Scientist: How does an antibody hold a surface that mixes charged and polar helix residues with a partly hydrophobic tail? The target is the FDX-ACB domain of the phenylalanine--tRNA ligase beta subunit from Rhodopirellula baltica.

Its sequence is: SSFPSIQRDLNLVLPESVRWNELAGLVRKAAKERLADLTYRETYRNEKVDGPNKKRVLFSMELQSQTETLSGGDADSIINELVASCEKQLEAVLLR

The starting antibody Fv is: VH: QVQLQESGPGLVKPSETLSLTCTVSGFSIRYYYWHWVRQAPGKGLEWLGVITDSGKTYYNTPFTSRLTISVDTSKNQFSLKLSSVTAADTAVYYCARQYNTTFDHWGQGTLVTVSS VL: EIVLTQSPDFQSVTPKEKVTITCRASQSISILLHWYQQKPDQSPKLLIKHADTLESGIPSRFSGSGSGTDFTLTINSLEAEDAATYYCQQFYGQPETFGQGTKLEIK

The predicted pose of the binder on its target:
Amino acid sequence: SSFPSIQRDLNLVLPESVRWNELAGLVRKAAKERLADLTYRETYRNEKVDGPNKKRVLFSMELQSQTETLSGGDADSIINELVASCEKQLEAVLLR
Amino acid sequence: QVQLQESGPGLVKPSETLSLTCTVSGFSIRYYYWHWVRQAPGKGLEWLGVITDSGKTYYNTPFTSRLTISVDTSKNQFSLKLSSVTAADTAVYYCARQYNTTFDHWGQGTLVTVSS
Amino acid sequence: EIVLTQSPDFQSVTPKEKVTITCRASQSISILLHWYQQKPDQSPKLLIKHADTLESGIPSRFSGSGSGTDFTLTINSLEAEDAATYYCQQFYGQPETFGQGTKLEIK
């Protein structure tokens, strides 16, 4: 695509049992053809804040339309849908 | 236990600035988005704007020229200033926490009356 | 902006009856539709998130359904304490918007 992309970084608190492939599957499902790239960054822990058996996963999405310039609002809508799906299916909590 | 508490003057004169502070207790203001919502007497809920813990803001279109939302993470507070008020700005003002995609905690609300 | 239109604006209901409130969005918002209850002189309280998921502590007589543009809040066997104004709210896109509200009162 010749249109500009938008990068969004996400930081989620997840149960330890959640595998990257499960999360990545939901990202691909929410963004579909608008997902130009998905990059795992880091897994880390803060048990005092999050409680036991939780981890924090940081990752980046590169979002891009094949037919137009994707707006920041369009990107945010994709993220909101993803977060809702992740909360429902993975018990995720979005950290800013 | 998370609590949000609005504070500020309940009476503001027309053309002046309405100023409110939301104090967050029982939880850190970091890692969440923080919203202001208002409700004119007998009317529905109207979203005003949002601030992140880093200070980035987004305002509802009718308010972009008059609204300022700010955050003080060291005091665990965020604030609202609405300039050039009229009687139409009389409302109960609520602060709220965004949790994922919902507003799961709200302040008790504070009535601000704009009157001479 | 995404407009949410609730129906009805007002309904007078009898205890124990089933009550249905609808919310229609001006564009698809997926499942990003939430329901809040507001009793007189109180702040809104989250009832249902993501169209159909009951918030912790909310009685099971409340349920929600829908996706896309058409959403429904149902109260099975209404209780007197359910007299309140109900708002739908979308979180799909900014500005976040609310429906105009549905006021329920007991006959």

Colleague: The structures and outcomes here are all computed predictions, untested by experiment. HC and LC mark the binder's heavy and light chains, each numbered sequentially.

Scientist: What does HC Y33D, in CDR-H1, do?

Colleague: It is predicted to impair binding severely. HC Y33 rests against target R96, and with aspartate the complex has no reliable arrangement. Aspartate could pair with arginine in principle, but the broad aromatic face probably matters more.

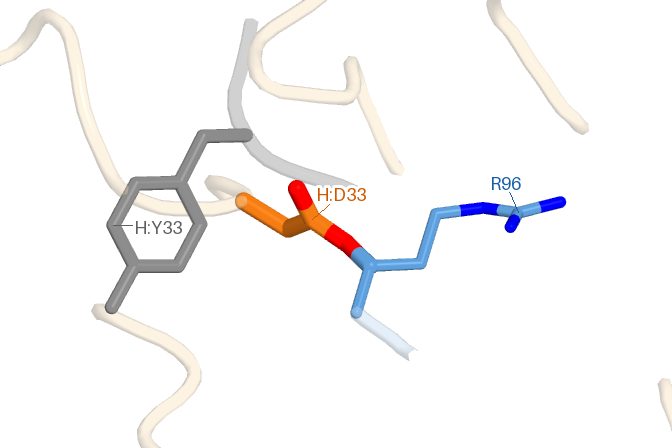
HC Y33D beside target R96, with the old side chain gray, the new one orange and target residues blue. Here and below, any dashes link polar atoms that lie close in one sampled model; the text follows the consensus of the predictions, so the two can differ.

Scientist: And HC Y99V with LC G93K?

Colleague: That mutant is computed to be highly unfavorable against the starting design. HC Y99 in CDR-H3 covers target V93, while LC G93 in CDR-L3 grazes target S77. The mutant cannot be placed with confidence. Lost hydrophobic cover or a bulky lysine could be responsible.

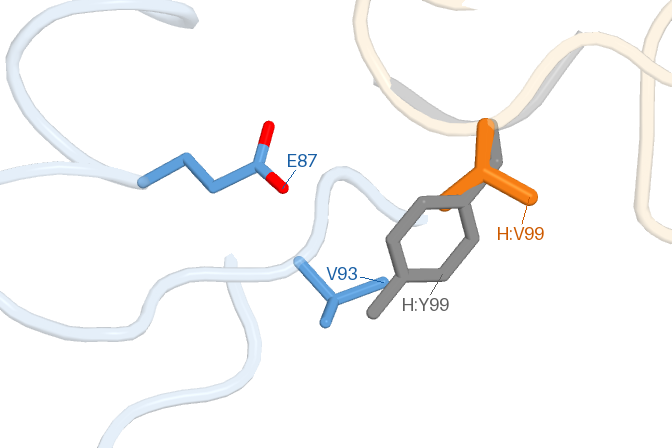
HC Y99V with target E87 and V93.

Scientist: What about HC Y33D together with HC T52D?

Colleague: The pair is predicted to be very damaging. The ring against target R96 goes, and HC T52 in CDR-H2 has no consistent contact beforehand. No dependable binding mode emerges, so extra negative charge apparently cannot replace the tyrosine.

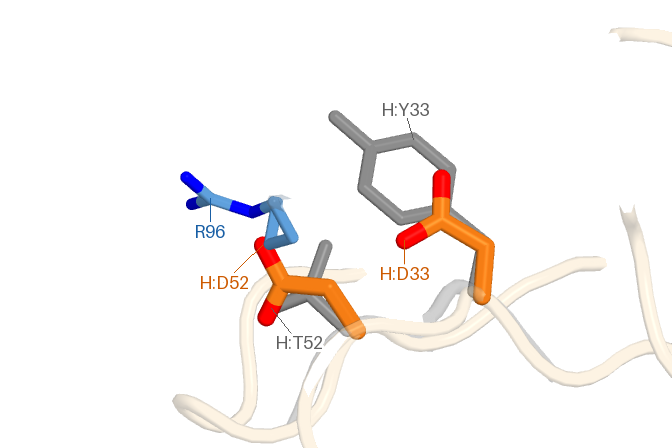
HC Y33D and HC T52D overlaid on the earlier pose, with target R96.

Scientist: Suppose CDR-H2 takes HC T52L and HC D53N.

Colleague: This is computed to be strongly unfavorable, and the docking becomes uncertain. HC T52 has no steady partner and HC D53 only brushes target R96, so the contacts do not explain so large a loss.

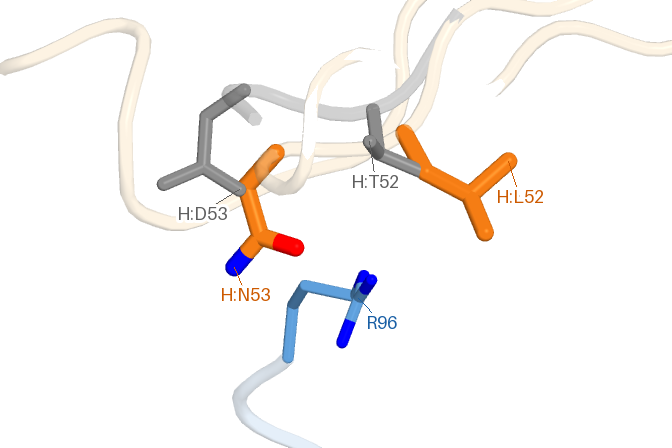
HC T52L and HC D53N overlaid on the earlier pose, with target R96.

Scientist: How do LC Y92F and LC G93S fare in CDR-L3?

Colleague: They are predicted to improve binding, and both carry forward into the best design so far. Like the tyrosine, LC F92 lies against target S77 and hydrogen-bonds through its backbone to target S77 and N80. It also packs against target E81. LC S93, like the glycine, only skims target S77. Dropping the hydroxyl may let the ring settle against the helix, but neither replacement can be credited alone.

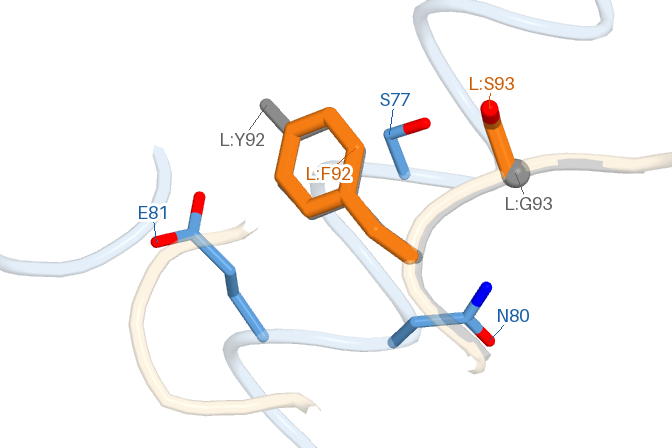
LC Y92F and LC G93S with target S77, N80 and E81.

Scientist: From there, what happens with HC Y31S and HC Y33D?

Colleague: Predicted binding is greatly impaired, and the binder sits differently. HC Y31 in CDR-H1 normally leans on target L95 and shares a backbone-to-backbone hydrogen bond with target R96. Serine keeps a backbone bond to that arginine but loses the leucine contact, and HC D33 hardly reaches the arginine. The two rings probably help position the target's tail.

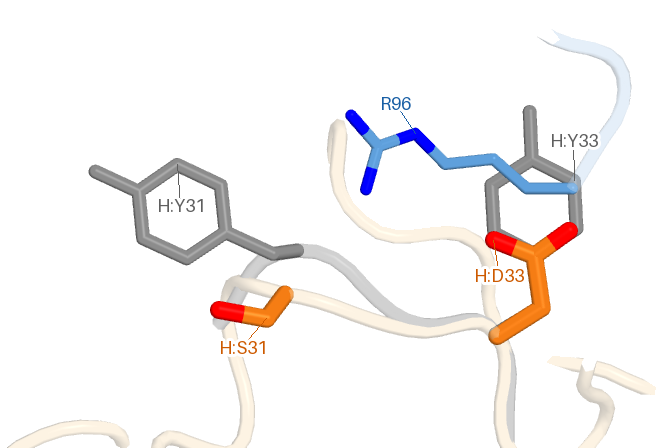
HC Y31S and HC Y33D with target R96, the old binder overlaid on the new pose.

Scientist: And HC D53N with HC T101V?

Colleague: That combination is computed to be very unfavorable. HC T101 in CDR-H3 sits against target N80 and V83 on the helix. The mutant docks another way, with HC V101 against target L95 and bonded backbone to backbone with target R96. HC position 53 just grazes that arginine in both designs. The new contacts reflect a shifted binder, and either replacement could cause the shift.

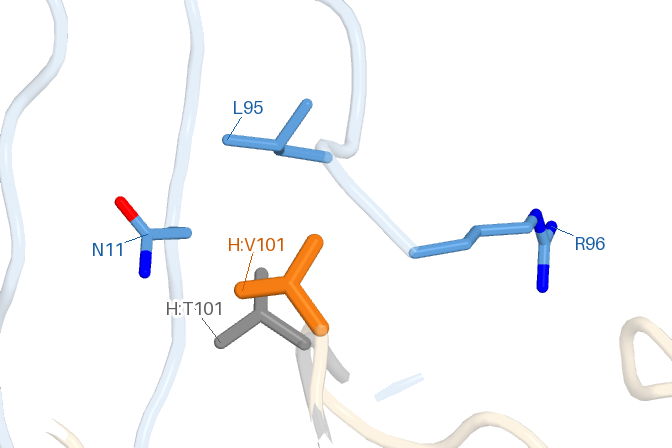
HC T101V with target N11, L95 and R96, the old binder overlaid on the new pose.

Scientist: What do HC Y31F and HC N100Y give?

Colleague: They are predicted to be severely damaging, leaving no trustworthy pose. HC N100 in CDR-H3 packs against target V83 and E87, and hydrogen-bonds to that glutamate and to the backbone of target A92 and L94. A tyrosine probably cannot fit this compact polar link between helix and tail. HC Y31F keeps its ring and looks milder, though its effect is not isolated.

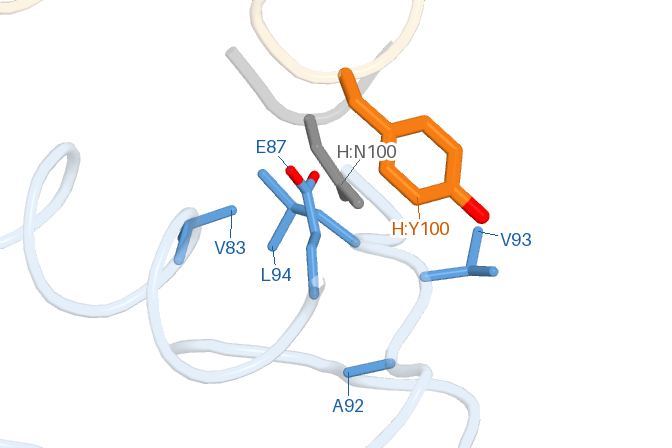
HC N100Y with target V83, E87, A92, V93 and L94.

Scientist: What does HC D53N do by itself?

Colleague: Even alone it is predicted to impair binding sharply, with no settled placement. It could therefore account for the losses in both pairs containing it. The aspartate's faint contact with target R96 explains little, but its charge may attract the arginine at a distance or support the shape of CDR-H2.

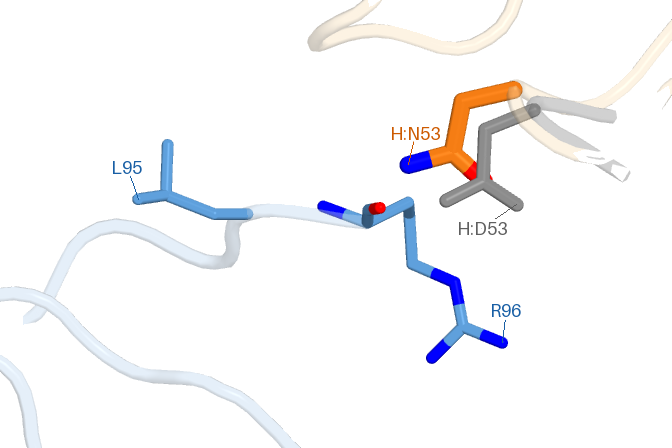
HC D53N overlaid on the earlier pose, with target L95 and R96.

Scientist: How about HC Y33D plus LC F92N?

Colleague: The result is computed to be highly unfavorable. One ring is removed from target R96 and another from target S77 and E81, and the new contacts cannot be assigned reliably. Since HC Y33D alone is damaging in the starting design, this says little about LC N92.

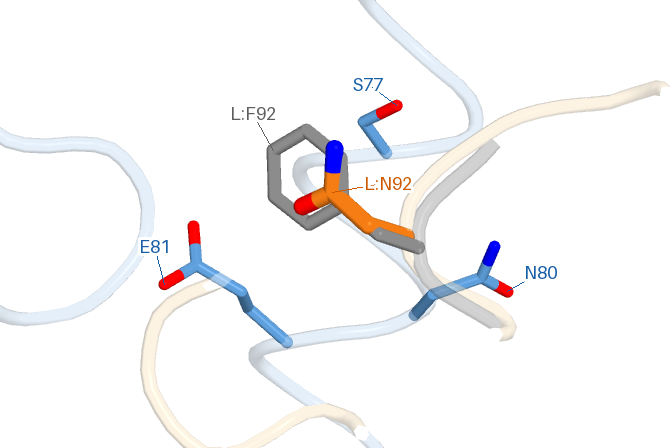
LC F92N overlaid on the earlier pose, with target S77, N80 and E81.

Scientist: And the single replacement HC Y31D?

Colleague: It is predicted to be very damaging, and no convincing complex forms. Tyrosine offers target L95 a broad nonpolar surface, whereas a small, charged aspartate is probably a poor neighbor for leucine.

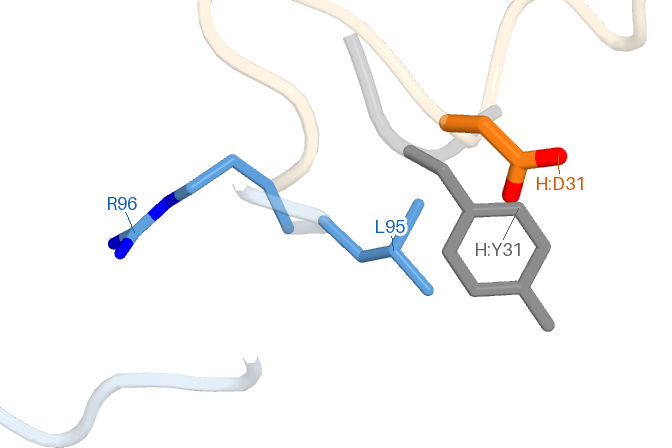
HC Y31D overlaid on the earlier pose, with target L95 and R96.

Scientist: What follows from HC N100S with LC F92R?

Colleague: A large impairment of binding is predicted, with the binder's position unresolved. Serine may be too short to bridge target E87 and the tail backbone as asparagine does. Arginine might complement target E81, but it removes the ring packed there. The two effects cannot be separated.

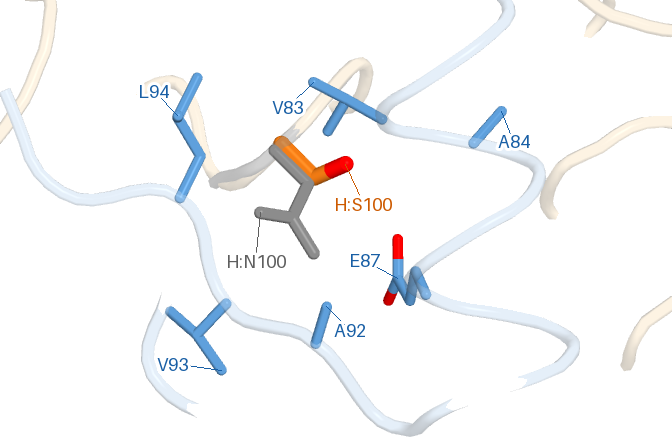
HC N100S overlaid on the earlier pose, with target V83, E87, A92 and L94.

Scientist: What about LC Q94R in CDR-L3?

Colleague: It is predicted to be advantageous, and joins LC Y92F and LC G93S in the best design so far. The glutamine has no lasting contact, while arginine forms a salt bridge with target D76. Its length and positive charge seem to suit this acidic spot on the helix, at no cost to an existing contact.

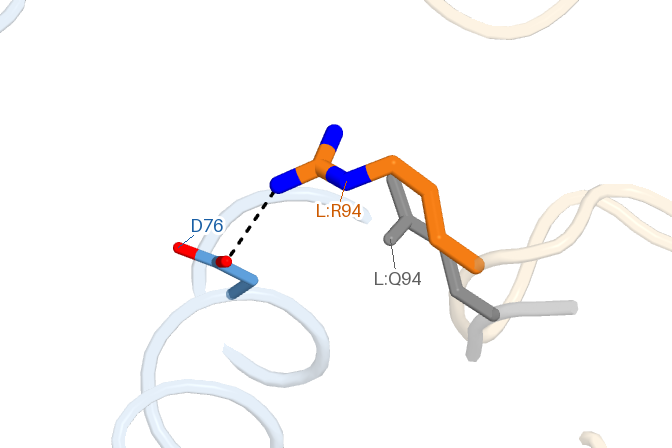
LC Q94R with target D76.

Scientist: And LC T53V in CDR-L2?

Colleague: That is computed to be unfavorable, though less drastically than the earlier losses, so threonine stays. It only brushes target K88, whereas valine packs against it. The added contact does not explain the decline. Perhaps a hydroxyl better suits the surroundings of the salt bridge between LC D52 and that lysine.

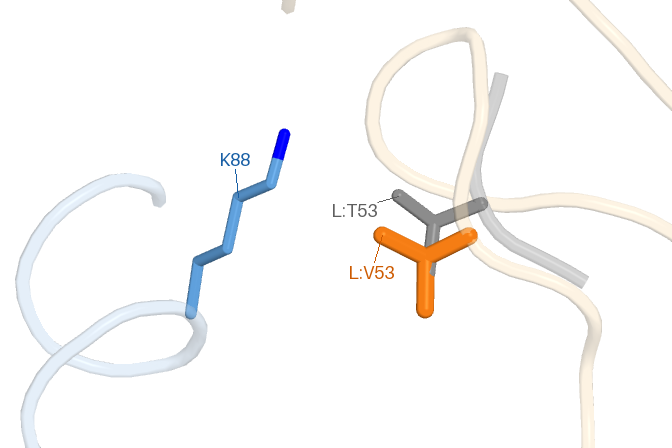
LC T53V with target K88.

Scientist: What does HC T102Y do in CDR-H3?

Colleague: It is predicted to be tolerated, with essentially no change, and is not carried forward. Threonine has no regular partner, while tyrosine packs against target E87 and hydrogen-bonds to it. Target R96 also gains packing from HC D53 and a backbone hydrogen bond from HC N100. These additions bring no evident benefit, possibly because the glutamate is already engaged by HC N100 and LC K49.

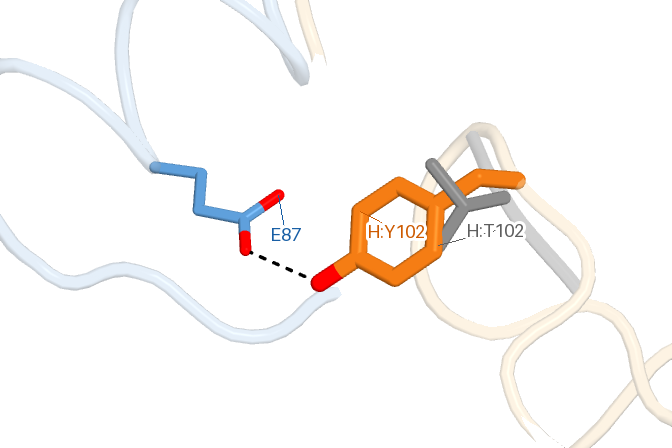
HC T102Y with target E87.

Scientist: And HC Y33D combined with HC T101V?

Colleague: This mutant is computed to be strongly unfavorable and has no well-defined pose. It removes the ring at target R96 and the hydroxyl of the threonine beside target N80 and V83. Both mutants containing HC T101V include a replacement that is damaging alone, so the valine's own effect remains unknown.

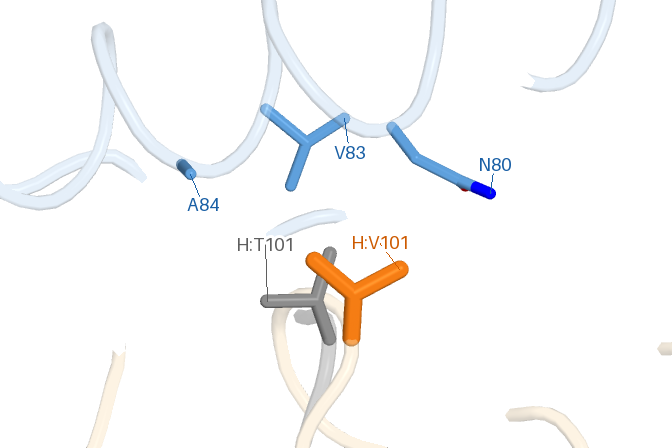
HC T101V overlaid on the earlier pose, with target N80, V83 and A84.

Scientist: Which design comes out best overall?

Colleague: The one carrying LC Y92F, LC G93S and LC Q94R, with the heavy chain unchanged. It is computed to be far more favorable than the start, and its interface is confidently predicted.

Its sequence is: VH: QVQLQESGPGLVKPSETLSLTCTVSGFSIRYYYWHWVRQAPGKGLEWLGVITDSGKTYYNTPFTSRLTISVDTSKNQFSLKLSSVTAADTAVYYCARQYNTTFDHWGQGTLVTVSS VL: EIVLTQSPDFQSVTPKEKVTITCRASQSISILLHWYQQKPDQSPKLLIKHADTLESGIPSRFSGSGSGTDFTLTINSLEAEDAATYYCQQFFSRPETFGQGTKLEIK

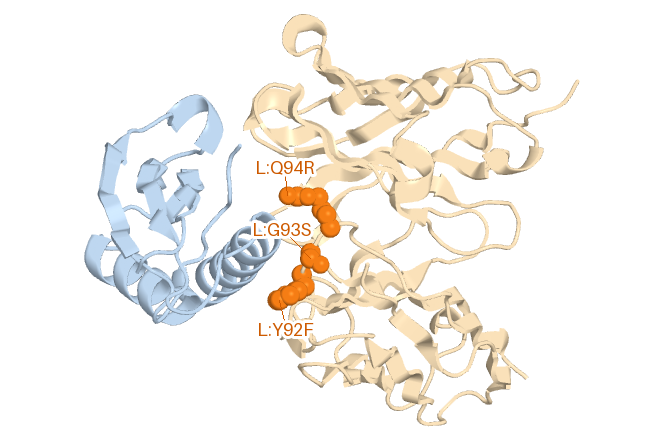
The whole final complex, with the target pale blue, the binder pale orange and side chains that differ from the start as orange spheres.

Scientist: So what does this target want from a binder?

Colleague: Along the tail, the predictions favor aromatic side chains: HC Y31 against target L95, HC Y33 against target R96 and, less certainly, HC Y99 against target V93. They also favor keeping aspartate at HC 53 and probably the compact amide of HC N100 between tail and helix.

Along the helix, the favored design packs with HC T101, LC L32, LC H50 and LC F92, and hydrogen-bonds through the CDR-L3 backbone to target S77 and N80. Complementary charges surround this packing, pairing LC R94 with target D76, LC K49 with target E87 and LC D52 with target K88.

The predictions argue against trading the CDR-H1 rings for aspartate, neutralizing HC D53 or putting valine at LC 53. They favor preserving the heavy chain's hold on the tail while refining CDR-L3 against the helix, and they do not reward extra contacts for their own sake.